Side-chain replacements in a minibinder against ribosomal protein eS24

The surface covered by the binder runs from a short loop near the target's N terminus, across a neighbouring helical patch, to a charged C-terminal stretch. The target is small ribosomal subunit protein eS24 from a Candidatus Bathyarchaeota archaeon, and the binder is an 88-residue minibinder with two helices. All structures and changes in binding described here are predictions, and none has been measured.

Target sequence: MSERKFELNIVSDQPNPAVGRREICFEVHHEQSSTPTRLEVKEKLAAKLNADPSTLIIEKMVTKVNSWKTVGTAYLYDSAERAKLFTPKHILRKEFPEEAKAEEKAGEGEAEKAEKGGEEG

Starting binder: HLSRREKRRRAIYFIRKRLAAMAKLDRLYKEQMRSLRKHKRQARKSGNKKEYRDVDREQKTFETRYEERRANHLKAIRILEAMLKALQ

Backbone model:
């Protein structure tokens, strides 16, 4: 499905011990294609880092003017829990839309499951 | 269809899960705030204004997210408690 051609290179990978994450600067080269989506980059970056996508947050991506080069910053957290606590909601909605929706429905889902006998989750 | 007793048991189960999640969240909050405050003190002592601002910004995001998640747990518990009361 992902036949978009782009090259992903990690420029730097620095620890941030105050937060418990790695801060990764990366570059995307996409000469024969439009700028890749956040999801496409996240999947390839996670694979390259051999990391669980739930612990990886793309902070930002910016395409250089008149180029096929996108530069960005990503954060790789020690756990998914830490990722969720250091990431503002508007970024979480982009990165984990289903989980953000579930968080917004707190309690209503459980009450429905208790009433109807659904999954305990 | 679940009986009234079964509905109550499931609601209690979900309340227990939320209480456990809140306790875990509170422990993480305490540990992480300790680390963040330590790093802010270190940055202040070294005169590293950029690092201080960066850690302070991360702390504020963390505190906001913690309060949001904790409030969601409490909201869920209140909804489930109201359900239990209705099922008495």
């Amino acid at each position: 499905m992902s036949e978009r051609k782009f090259e992903l290179n990690i420029v730097s990978d620095q620890p941030n011990p105050a937060v418990g994450r790695r801060e990764i600067c990366f570059e995307v080269h996409h000469e024969q294609s439009s700028t890749p989506t956040r999801l496409e980059v996240k999947e390839k970056l996670a694979a390259k880092l051999n990391a669980d996508p739930s612990t990886l947050i793309i902070e930002k991506m910016v395409t250089k003017v008149n180029s096929w080069k996108t530069v960005g910053t990503a954060y790789l957290y020690d756990s998914a829990e830490r990722a969720k606590l250091f990431t503002p909601k508007h970024i979480l909605r982009k990165e984990f839309p289903e989980e953000a929706k579930a968080e917004e429905k707190a309690g209503e889902g459980e009450a429905e499951k208790a009433e109807k006998g659904g999954e305990e989750g | 269809h679940l009986s009234r007793r079964e509905k109550r048991r499931r609601a209690i189960y979900f309340i227990r899960k939320r209480l456990a999640a809140m306790a875990k969240l509170d422990r993480l909050y305490k540990e992480q705030m300790r680390s963040l405050r330590k790093h802010k003190r270190q940055a202040r002592k070294s005169g590293n204004k950029k690092e201080y601002r960066d850690v302070d910004r991360e702390q504020k995001t963390f505190e906001t997210r913690y309060e949001e998640r904790r409030a969601n747990h409490l909201k869920a518990i209140r909804i489930l408690e109201a359900m239990l009361k209705a099922l008495q």

Each variant is built from and compared with the reference, the best design so far. Replacements are always in the binder.

We begin with p.Thr61Val+p.Arg65Asp, in the second helix. Thr61 rests against target Phe86 and Pro88. Arg65 hydrogen-bonds to the backbone of target Lys84 and Thr87, lies along Leu85, Thr87 and Lys89, and forms a salt bridge with Glu103. Predicted affinity falls sharply, and no reliable binding arrangement emerges. Aspartate cannot donate those hydrogen bonds and would repel Glu103, a plausible cause, although the valine may contribute.

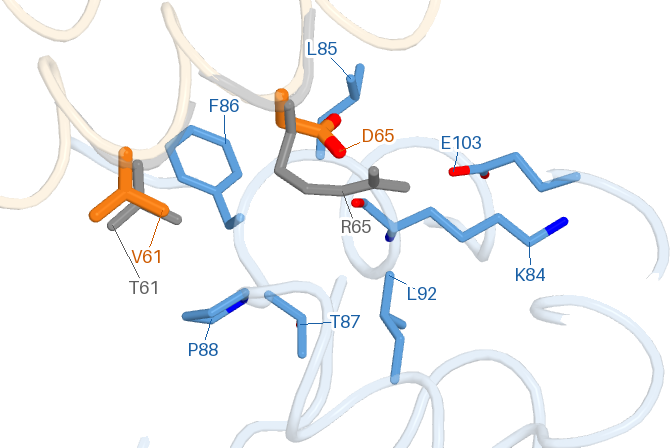
The p.Thr61Val+p.Arg65Asp variant overlaid on the reference pose near target Lys84 to Pro88 and Glu103, with old side chains gray, new ones orange and target residues blue. These views use one predicted model apiece and draw its polar contacts as dashes; only those that persist from model to model count as bonds in the text.

In p.Lys17Gln+p.Glu58Asp, the original lysine hydrogen-bonds to the backbone of target Gly121, while the glutamate touches target Val19 and Phe86 and pairs with Arg21. The variant ranks higher and becomes the reference. Gln17 makes no lasting contact, and Asp58 keeps all three partners. Binder Thr61 gains target Thr87, while binder Arg65 loses its hydrogen bond there and its contact with Lys89. The shorter acid may fit more snugly, but neither replacement can be credited alone.

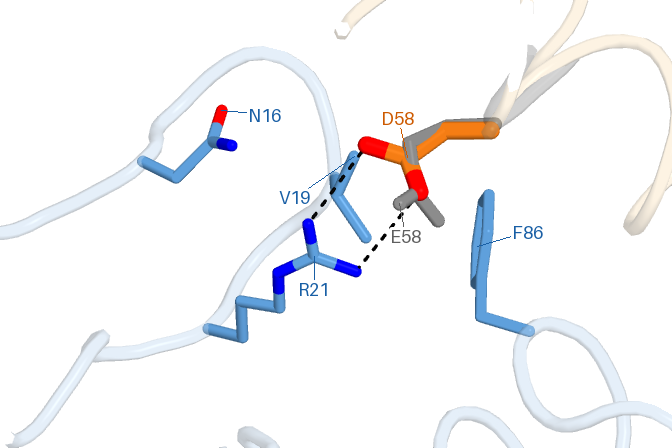
The p.Glu58Asp replacement beside target Val19, Arg21 and Phe86.

The variant p.Phe14Tyr alters a first-helix ring lying against target Glu110, Lys113 and Ala114. It is predicted to be neutral, so Phe14 stays. Tyrosine touches the same residues, suggesting that the ring does the work and the hydroxyl adds little.

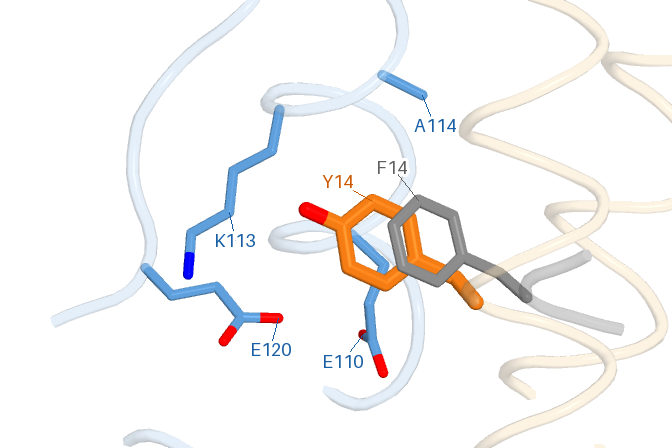
The p.Phe14Tyr replacement with target Glu110, Lys113 and Ala114.

Next, p.Asp58Met replaces the acid that touches target Val19 and Phe86 and pairs with Arg21. The variant ranks far lower and has no dependable pose. Methionine could suit the two hydrophobic neighbours but cannot form the salt bridge available to both glutamate and aspartate, so the charge probably matters.

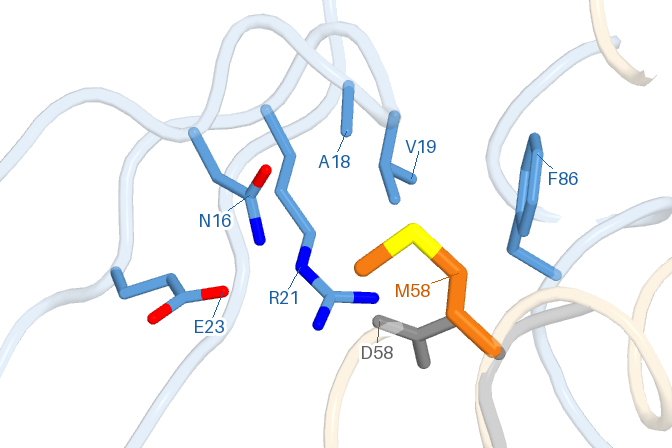
The p.Asp58Met variant overlaid on the reference pose near target Val19, Arg21 and Phe86.

With p.Lys75Ala, the second helix gives up a lysine that hydrogen-bonds to the backbone of target Glu104. Predicted affinity hardly moves, and the reference stands. Alanine only grazes target Ala106, so the hydrogen bond appears dispensable.

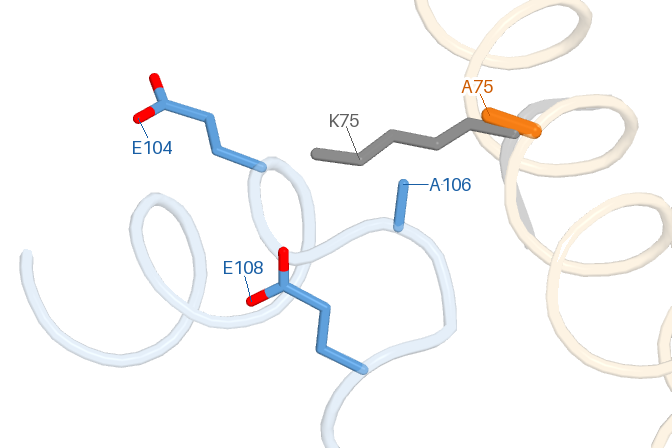
The p.Lys75Ala replacement near target Glu104 and Ala106.

The variant p.Glu68Pro changes a second-helix glutamate that lies against target Lys89. It is predicted to be strongly deleterious, and the model cannot place the binder with confidence. Proline removes a negative charge beside the lysine and also lacks the backbone NH that a helix needs. Either could be responsible.

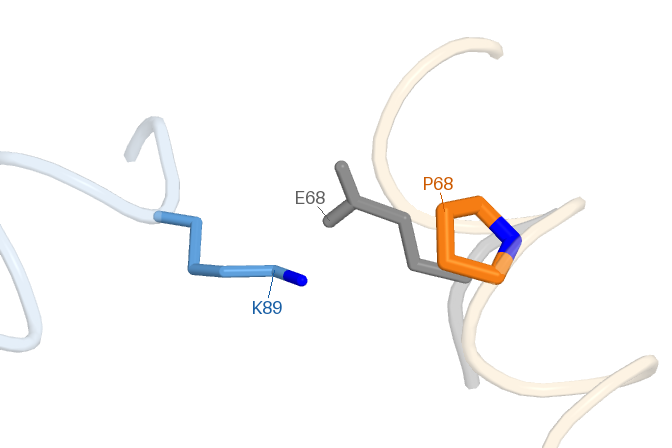
The p.Glu68Pro variant overlaid on the reference pose beside target Lys89.

In p.Glu68Gln, the same neighbour of target Lys89 becomes an amide of similar size. Predicted affinity falls steeply, and Glu68 is retained. Glutamine makes only glancing contact with the lysine. Since glutamine suits helices, the loss of charge shared by both variants is the simplest explanation, even though no salt bridge is modelled here.

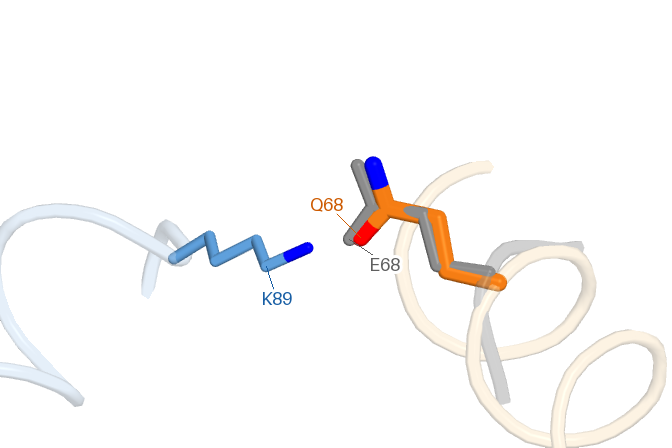
The p.Glu68Gln replacement beside target Lys89.

Now consider p.Gln32Gly, in the first helix. Gln32 hydrogen-bonds to target Arg82 and the backbone of Ala18, and touches Phe86. The replacement is predicted to be beneficial and is carried forward. Glycine has no persistent target contact, but binder Ser35 now hydrogen-bonds to the Ala18 backbone, binder His39 reaches target Pro17, and binder Leu28 meets target Glu81. Removing the side chain may let the helix settle against the target, outweighing both the lost bonds and glycine's usual cost to helix stability.

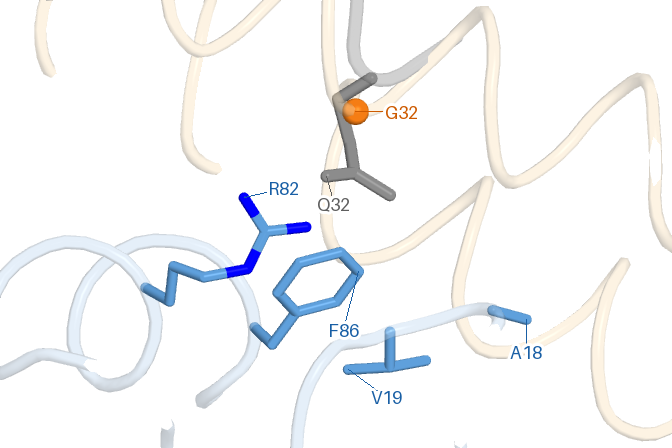
The p.Gln32Gly replacement near target Ala18, Arg82 and Phe86.

The variant p.Phe62Arg replaces a second-helix ring that rests on target Leu85 and Phe86. It ranks much lower, with no trustworthy pose. Arginine probably puts a charge on a patch better matched by a hydrophobic side chain, and near target Arg82 as well.

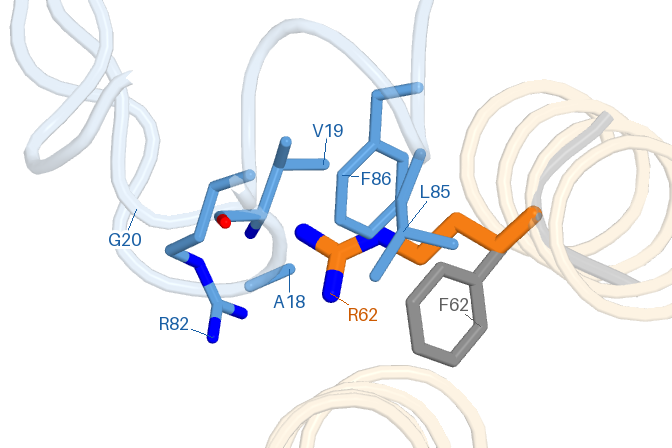
The p.Phe62Arg variant overlaid on the reference pose near target Arg82, Leu85 and Phe86.

In p.Glu51Arg, the charge is reversed at a second-helix position with no consistent target contact. The predicted effect is neutral, and Glu51 stays. Arginine gains a hydrogen bond to target Asn16, but at the edge of the interface such a bond may be little better than one to water.

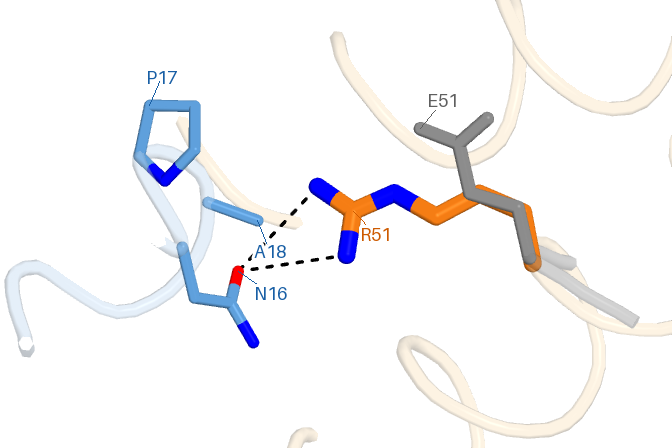
The p.Glu51Arg replacement near target Asn16, Pro17 and Ala18.

The pair p.Leu36Ile+p.Thr61Met involves both helices. Leu36 touches target Ala18 and Phe86, and Thr61 touches Phe86 and Pro88. Predicted affinity falls, and the pair is dropped. Ile36 keeps Phe86 but loses Ala18, Met61 keeps both partners, and binder Arg65 loses contact with target Lys89. Altered branching or extra bulk may spoil the fit around Phe86, but the two effects cannot be separated.

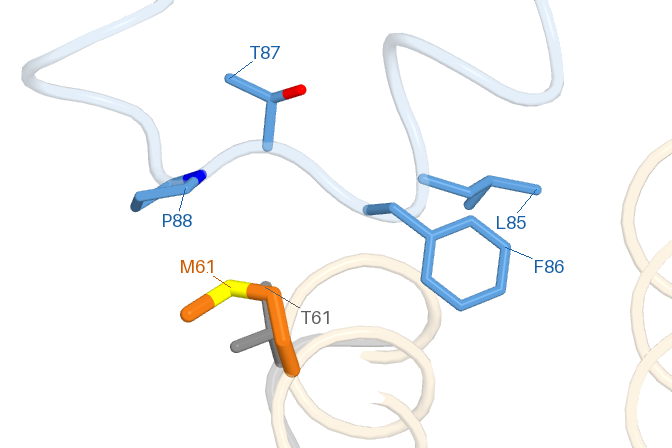
The p.Thr61Met replacement beside target Phe86 and Pro88.

In p.Ala76Leu+p.Met83Asp, the original alanine just brushes target Ala106 and Gly107, and the methionine lies against Ala111, Ala114 and Glu115. This variant ranks lower. Neither new residue holds a target contact, and the binder shifts: its Leu2 leaves target Gly117 and its Lys7 leaves Glu115, while its Leu28 gains Leu85. Aspartate seems poorly suited to two alanines and a glutamate, though the larger leucine could also displace the helix.

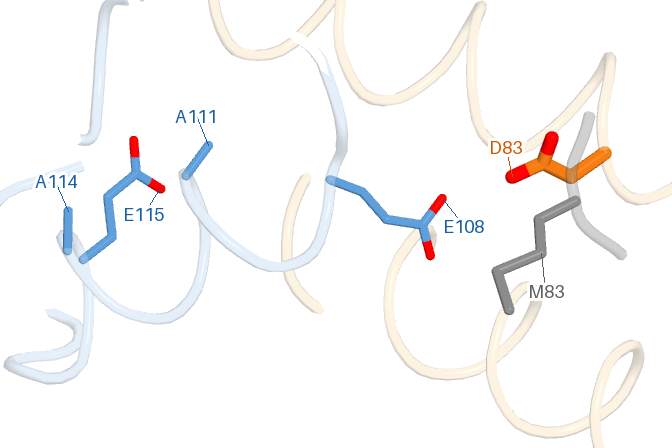
The p.Met83Asp replacement near target Ala111, Ala114 and Glu115.

The variant p.Arg65His+p.Met83Tyr revisits two positions. In the current reference, Arg65 has all its original contacts with target Lys84, Leu85, Thr87, Lys89 and Glu103, and Met83 touches Ala111, Ala114 and Glu115. The combination is predicted to be highly deleterious. Tyr83 keeps those neighbours and adds hydrogen bonds to Glu115. His65 bonds to the Leu85 backbone and touches Leu85, Thr87 and Pro88, but loses the salt bridge and both original hydrogen bonds. Binder Arg18 and Lys24 gain salt bridges to target Glu103 and Glu81, respectively, yet binder Asp58 and Thr61 lose target Phe86, and Thr61 also loses Pro88. Losing the arginine is the likelier cause, though it is never tested alone.

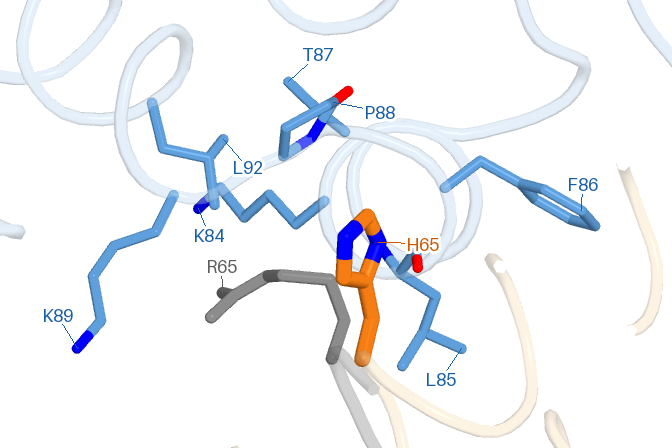
The p.Arg65His replacement with target Lys84 to Lys89.

The variant p.Ser46Ala changes a first-helix serine that has no regular contact with the target. It ranks level with the reference and is not kept. Alanine makes no contact either, which probably explains the indifference.

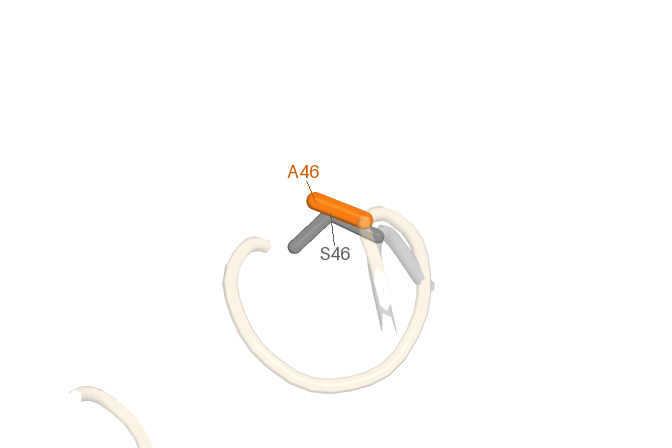
The p.Ser46Ala replacement, with no target residue close enough to be drawn.

With p.Lys7His, we replace a first-helix lysine that lies against target Glu115 and forms a salt bridge with it. Predicted affinity is essentially unchanged, so Lys7 remains. Histidine loses the bridge but touches Glu115 and Gly118. Either the ion pair is worth little or the new contact compensates.

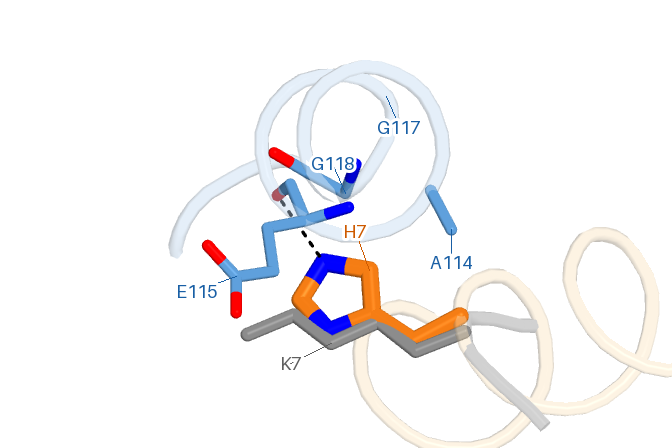
The p.Lys7His replacement near target Glu115 and Gly118.

In p.Ser35Asn+p.Arg69Lys, the serine hydrogen-bonds to the backbone of target Ala18 and the arginine pairs with target Glu81. The pair is predicted to be neutral, leaving the reference in place. Asn35 bonds to the backbone of both Pro17 and Ala18, Lys69 lies against Leu85, and binder Lys24 takes over the salt bridge to Glu81. These exchanges may roughly cancel.

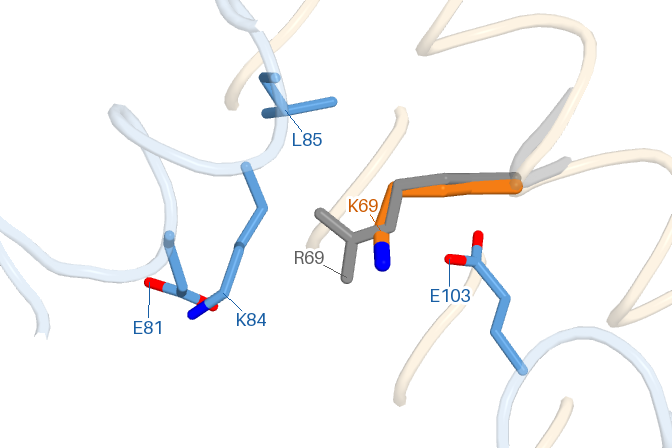
The p.Arg69Lys replacement near target Glu81, Lys84 and Leu85.

The best design overall is p.Lys17Gln+p.Gln32Gly+p.Glu58Asp, which ranks higher than the starting binder and has a confidently predicted interface.

Final binder: HLSRREKRRRAIYFIRQRLAAMAKLDRLYKEGMRSLRKHKRQARKSGNKKEYRDVDRDQKTFETRYEERRANHLKAIRILEAMLKALQ

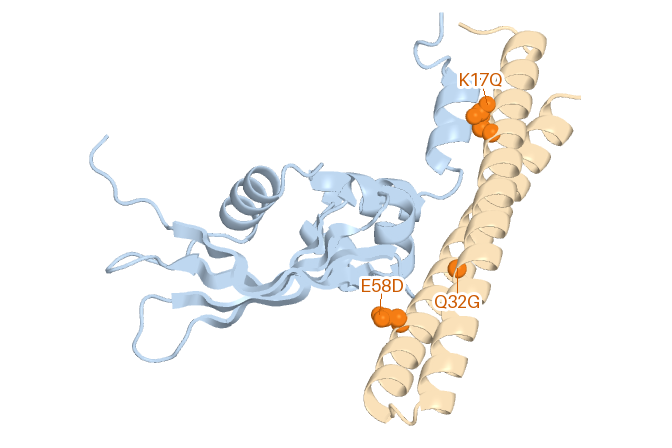
The final complex, with the target pale blue, the binder pale orange and side chains that differ from the start as orange spheres.

The predictions favor an interface carried by the middle of the binder's second helix: an acid at position 58 facing target Arg21, a hydrophobic ring at 62 on target Leu85 and Phe86, and glutamate at 68 beside target Lys89. Paired replacements suggest, less firmly, keeping arginine at 65 for the target backbone and Glu103, leucine at 36 and threonine at 61 around Phe86, and alanine at 76 and methionine at 83 along the target's C-terminal stretch. At binder position 32 the predictions favor glycine over glutamine, apparently to make room. Binder positions 7, 14, 46, 51 and 75, and 35 with 69, tolerate the replacements tried, and extra hydrogen bonds at 35 or 51 bring no evident gain. The changes to avoid are removing the charge at 58 or 68, putting a charge at 62 or proline at 68, and probably shortening Arg65 or placing an acid at 83.